Interviewer: The target is the FMN reductase (NADH) NtaB from Alphaproteobacteria.

Its sequence: MTGFDPIEHPRDFRAALGRFATGVTVITATAHPGPVGITANSFASVSLDPPLVLWSPAKSSSRFDLFAGAEHYAIHVLDSHQREICDGFTRAKDAFDALDWAPGAQGVPLIEGCLARFECRREAVHDAGDHAIIVGRVTRAAFRDGTPLLFQGGRFVSIRG

The starting minibinder: GESSDSLNLYGDMSEEEAEEDYKSKSLPELFNELVDNLEGATPDQVRSASKNFLRRHLRRKGFSKEETYAIAAYLLPAFLKAVYKELKKRQ

Predicted structure:
Amino acid sequence: MTGFDPIEHPRDFRAALGRFATGVTVITATAHPGPVGITANSFASVSLDPPLVLWSPAKSSSRFDLFAGAEHYAIHVLDSHQREICDGFTRAKDAFDALDWAPGAQGVPLIEGCLARFECRREAVHDAGDHAIIVGRVTRAAFRDGTPLLFQGGRFVSIRG
Amino acid sequence: GESSDSLNLYGDMSEEEAEEDYKSKSLPELFNELVDNLEGATPDQVRSASKNFLRRHLRRKGFSKEETYAIAAYLLPAFLKAVYKELKKRQ
């Protein structure tokens, strides 16, 4: 295994990062003039006591200020059959027109049918280069059995793959 | 699978990037992706994803929210028949 300088080889750095398989999430929040969402694969657990999770929006995103400023939000871990929801919020912040949703506590949009959902109050926002790290305190969680939507190497994969 | 660049590693795509990705795929390609993602899905999951697909594409074509909901509801029975026909071909 030959090492490389990630500044000199940014495509190889992205490829190396892609070796780590992730789930896929949709993060939702209330914003003016209406609900917003964003697809992300940077979700990670942080702490059990207190219950903390994180995700990392890009500063270049048109949605960055909305999520960095959101005091309340929800993280939805997507089911393998929810690719349409994933694609919707990859492409648009207001893909709610395409799906049925309901407000939760503090009006945060909740999407049904996911494998797990974490309703969060923002704990901290940390500057992290071209991203920020948003740490959330989980105030309510839910989950069910099912198969996750997975992402690796810039593509969607299956558990059997 | 999908193209290697359809989702950012850290989970965000600009509206311009999303629009370009959408325009890079034909409607038959998008439909086949929908069907592939629905293998093994429950009837409720098939209906939900199909409704989501129709509404999203109608909104992208410039229909209002109200028009989108009405047209998608009208098309859904025939669209589901097409989806199940393709699912049957895959098993």

All structures and binding effects here are computational predictions, with no experimental measurements behind them.

Does N37Q make this binder stickier to the target?

Designer: No, it is predicted to be less sticky. Asn37, in the binder's second helix, rests against target Arg83. Glutamine keeps the amide but adds a carbon, which may fit poorly, though the variant has no reliable bound structure to confirm that. The starting design remains our template, the design each swap is made on.

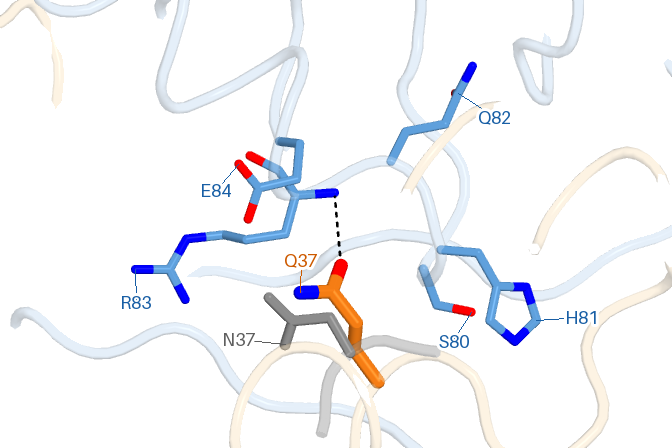
N37Q near target His81, Arg83 and Glu84, with the old side chain gray, the new one orange and target residues blue. Each close-up shows one of several predicted models, with close polar atoms joined by dashes; some don't hold up in repeat predictions, and the text doesn't count them.

Interviewer: If L7K/F53M were made, would binding suffer?

Designer: No, predicted binding holds steady, and the template stays. In the binder's opening loop, Leu7 lies against target Thr39, Phe151 and Phe156, while lysine finds no lasting partner. In helix 3, methionine meets target Glu84 just as phenylalanine does. Those leucine contacts seem dispensable.

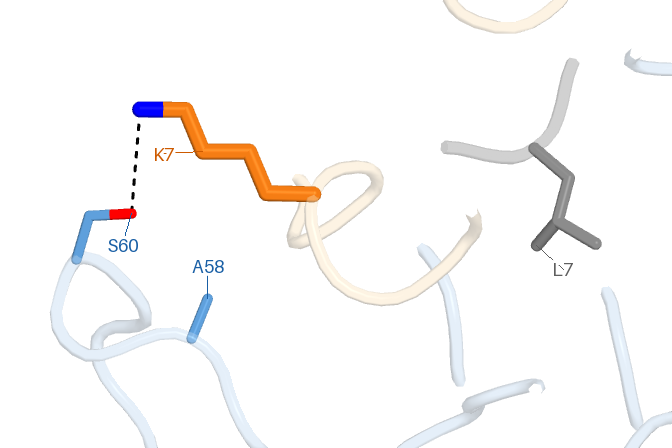
L7K near target Ala58 and Ser60, with the old binder overlaid on the new pose.

Interviewer: Is E15Q/R56E an improvement or a regression?

Designer: A predicted regression, so it is dropped. Binder Glu15, in helix 1, only grazes target Ser62, but Arg56 in helix 3 forms a salt bridge with target Glu84. Reversing that charge could cause repulsion, although with two swaps and no trustworthy pose, the cause stays open.

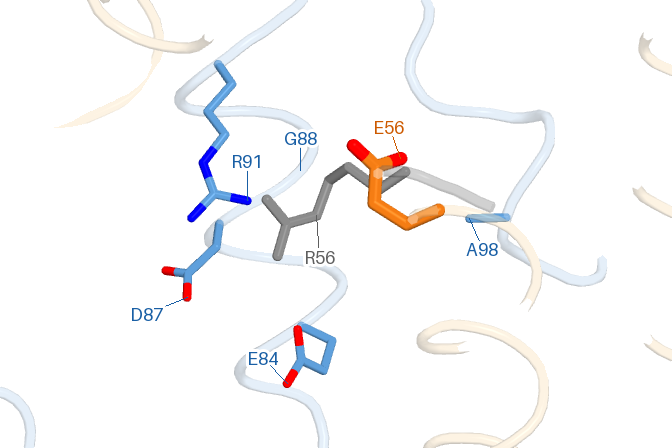
R56E among target Glu84, Asp87 and Arg91.

Interviewer: Is it true that G1T leaves binding unaffected?

Designer: Yes, essentially unaffected in the prediction. The binder's first residue brushes target Arg155 as glycine and has no stable contact as threonine. The pose shifts and contacts appear elsewhere, including binder Ser6 with target Thr90, without net benefit. The template is unchanged.

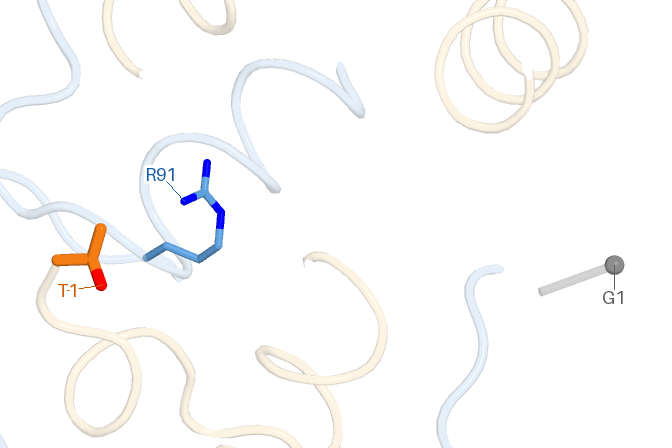
G1T and target Arg91, with the old binder overlaid on the new pose.

Interviewer: Would you expect R56H to help the binder engage?

Designer: No, it is expected to hinder engagement, so the template keeps arginine. Histidine is shorter and mostly neutral. It should ease repulsion from nearby target Arg91, but presumably gives up the Glu84 salt bridge without enough in return. The variant's placement is too uncertain to check.

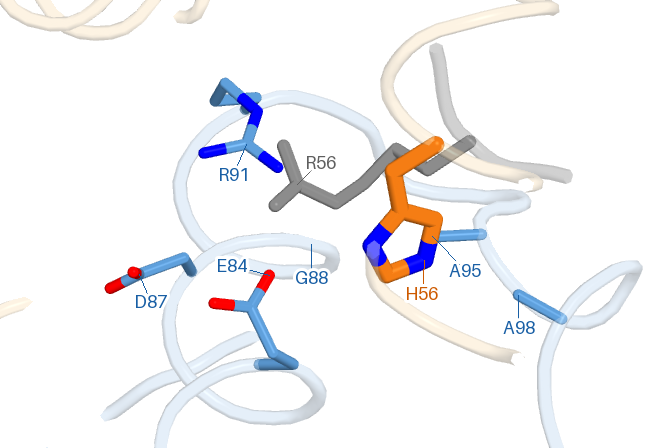
R56H among target Glu84, Gly88, Arg91 and Ala95.

Interviewer: Would moving to Y22Q/A49Y improve our hit?

Designer: No, it is a predicted setback, and neither swap is kept. Binder Tyr22 in helix 1 skims target Arg91, and binder Ala49 in helix 3 skims target Glu84. A bulky tyrosine may crowd position 49, or the lost ring at 22 may matter. No dependable pose emerges, and the effects cannot be separated.

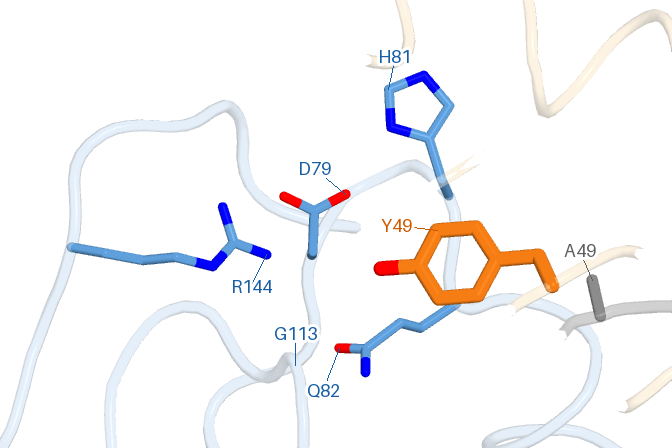
A49Y near target Asp79, His81 and Arg144.

Interviewer: Does E2D make the binder stickier?

Designer: No, it is modelled as about equally sticky. Neither acid holds on to the target from this spot in the opening loop, so shortening the side chain plausibly matters little. Binder Lys65 loses its packing against target Asp97 at no evident cost. The template stands.

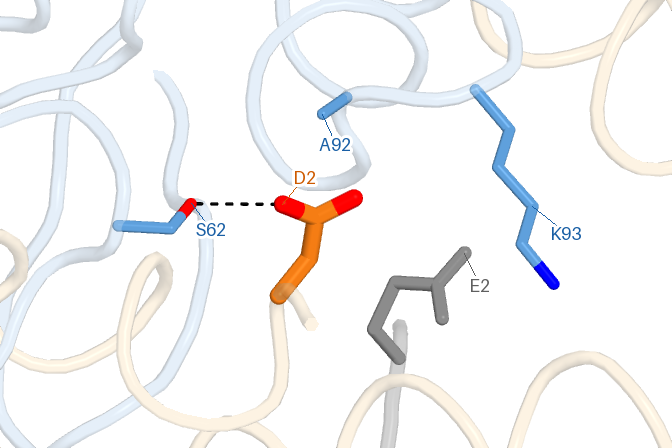
E2D with target Ser62, Ala92 and Lys93, the old binder overlaid on the new pose.

Interviewer: Would binding suffer with D12A?

Designer: No, it is computed to hold steady. Asp12 in the binder's loop lightly touches target Thr39 and Ala58, whereas alanine settles against target Ala15. Elsewhere, binder Arg55 loses its salt bridge to target Asp100. The changes may offset each other, and the swap is not carried forward.

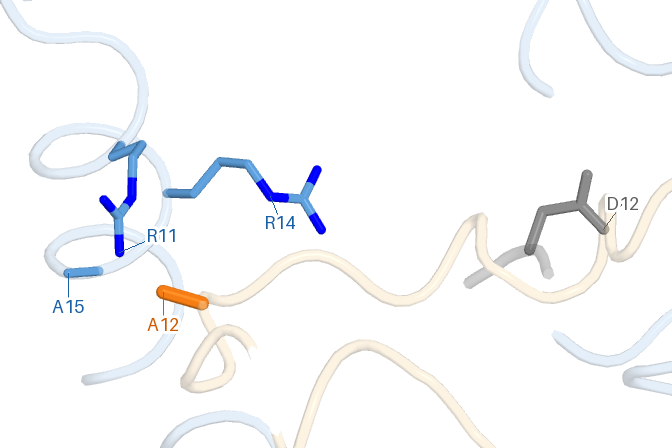
D12A near target Arg11, Arg14 and Ala15, with the old binder overlaid on the new pose.

Interviewer: In terms of binding, is N52F an improvement or a regression?

Designer: A large predicted improvement, and it becomes the template. Asn52 in binder helix 3 contacts target Glu84 and Ala98. Phenylalanine keeps both and also reaches Ile85, Gly88, Ala95 and Leu99. The ring probably fills a mostly nonpolar patch that a small amide covers poorly. Binder Gln45 also gains a hydrogen bond to target Asp79, while binder Lys65 loses its salt bridge to target Asp97.

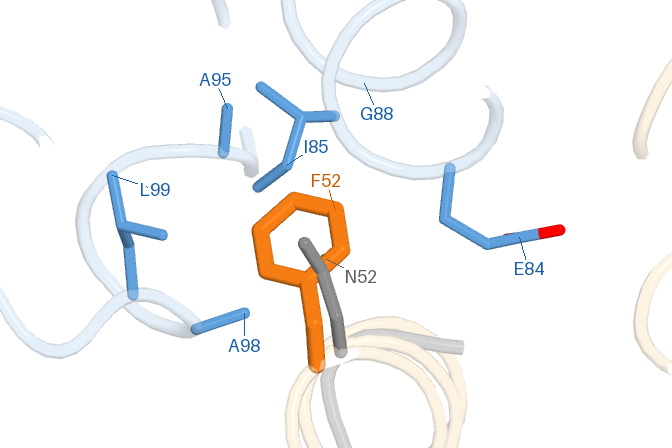
N52F among target Glu84, Ile85, Gly88, Ala95, Ala98 and Leu99.

Interviewer: Does G40T/Q45L leave binding unaffected?

Designer: No, predicted binding drops sharply, and the template stays. Binder Gln45, in helix 3, hydrogen-bonds to target Asp79 and His81, which leucine's side chain cannot do. Gly40, in the preceding loop, grazes that histidine and may allow a turn that threonine resists. Either swap could be responsible, and the variant cannot be placed reliably.

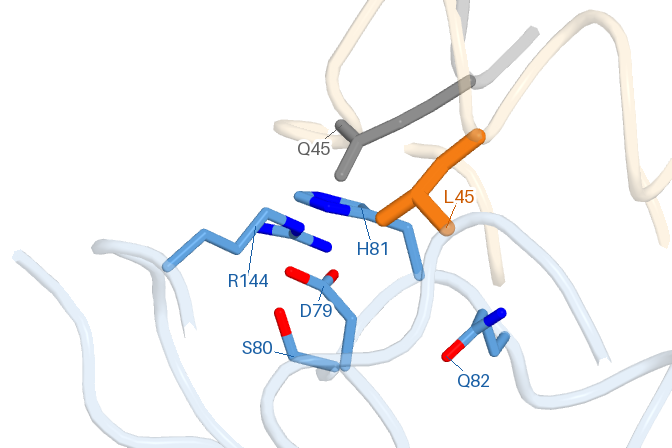
Q45L near target Asp79 and His81, with the variant overlaid on the earlier design's pose.

Interviewer: Would you expect Y69L to help engagement?

Designer: No, modelled engagement seems unaffected. Tyr69 in binder helix 4 hydrogen-bonds to the backbone of target Asp97 and Leu99, while leucine scarcely reaches Asp97. The pose shifts, with helix 1 losing contacts and the opening loop gaining some, perhaps in compensation. The template keeps tyrosine.

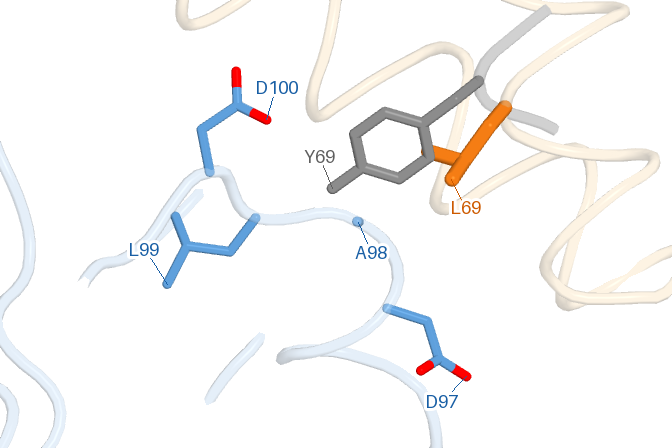
Y69L beside target Asp97, Ala98, Leu99 and Asp100.

Interviewer: Would replacing the template with L9S/D12M improve our hit?

Designer: Yes, it is a predicted improvement, and both loop swaps join the template. Binder Leu9 contacts target Val24, Thr39, Asn41, Phe151 and Phe156, whereas serine sits against target Arg14. Binder Asp12 has no regular partner, but methionine rests on target Ala40. A flexible nonpolar chain may suit that surface better than an acid, though neither swap can take sole credit.

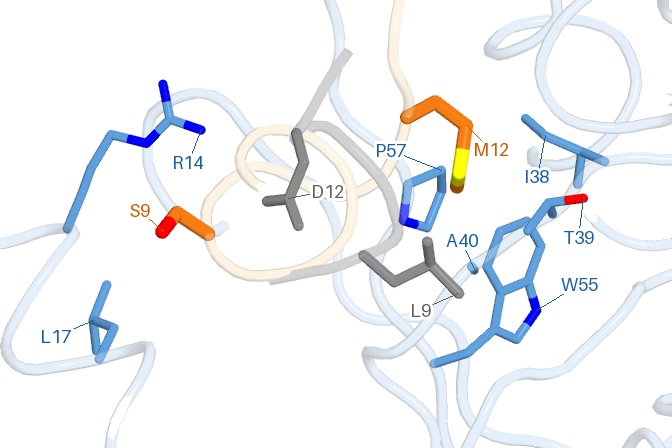
L9S/D12M near target Arg14, Thr39 and Ala40, with the old binder overlaid on the new pose.

Interviewer: Does S9D make it stickier?

Designer: No, about equally sticky by prediction, so serine stays. Aspartate leaves target Arg14 for Ala40 and makes a backbone hydrogen bond to Asn41, while binder Tyr10 also loses touch with Arg14. The loop seems to have several comparable arrangements.

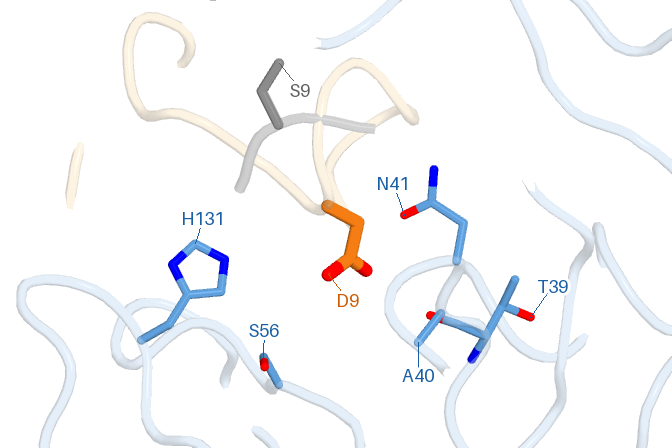
S9D near target Ala40 and Asn41, with the old binder overlaid on the new pose.

Interviewer: If L7S/M12S were made, would binding suffer?

Designer: Yes, predicted binding suffers, and the template is retained. Binder position 7 has no persistent contact before or after. At 12, methionine's packing against target Ala40 gives way to glancing contacts with Ile38, Thr39 and Ala40. Lost nonpolar bulk there is a plausible cause, but the pose also shifts and neither swap is isolated.

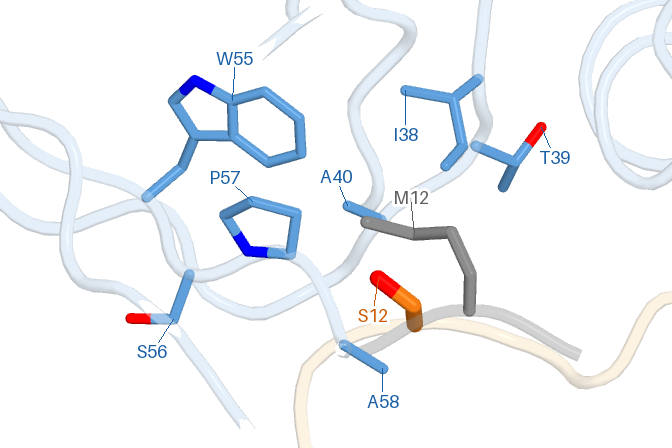
M12S beside target Ile38, Thr39 and Ala40.

Interviewer: Is R56Y an improvement or a regression over the template?

Designer: A predicted improvement, and it is kept. Binder Arg56 bridges to target Glu84 and touches Gly88 and Ala98, but sits near the positive Arg91. Tyrosine gives up the bridge and lies against target Gly88, Arg91, Asp94 and Ala95. It probably removes repulsion while covering more surface than histidine could, though that variant has a different template. Binder Glu15 also gains hydrogen bonds to target Ser61 and Ser62.

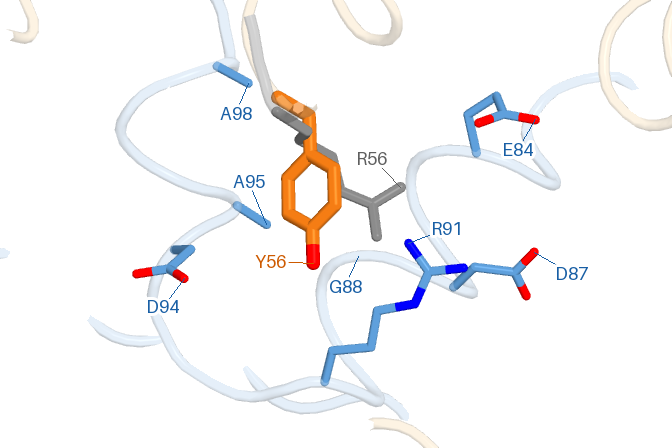
R56Y among target Glu84, Gly88, Arg91, Asp94 and Ala95.

Interviewer: Which design ranks best overall?

Designer: L9S/D12M/N52F/R56Y, which is predicted to bind far better than the start and has a confidently modelled interface.

Its sequence: GESSDSLNSYGMMSEEEAEEDYKSKSLPELFNELVDNLEGATPDQVRSASKFFLRYHLRRKGFSKEETYAIAAYLLPAFLKAVYKELKKRQ

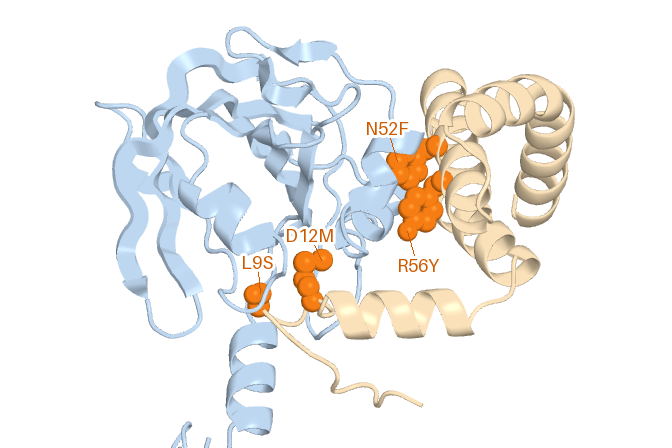
The final complex, with the target pale blue, the binder pale orange and side chains that differ from the start as orange spheres.

Interviewer: What does this target want from a binder?

Designer: The predictions favor aromatic side chains on binder helix 3: Phe52 against target Ile85, Ala95, Ala98 and Leu99, and neutral Tyr56 beside target Arg91. Polar contacts surround them. Binder Gln45 hydrogen-bonds to target Asp79 and His81, while binder Lys51, Arg55, Arg59 and Arg60 pair with the target's Asp94, Asp97 and Asp100.

In the binder's loop, they favor Ser9 together with nonpolar Met12, which in the final model reaches target Phe151 and Phe156. Binder positions 1, 2, 7, 53 and 69 appear more forgiving. The predictions argue against glutamine at 37 and histidine at 56. Less certainly, because the evidence comes from paired swaps, they also disfavor an acid at 56, bulk at 49, serine at 12, and replacing Gly40 or Gln45.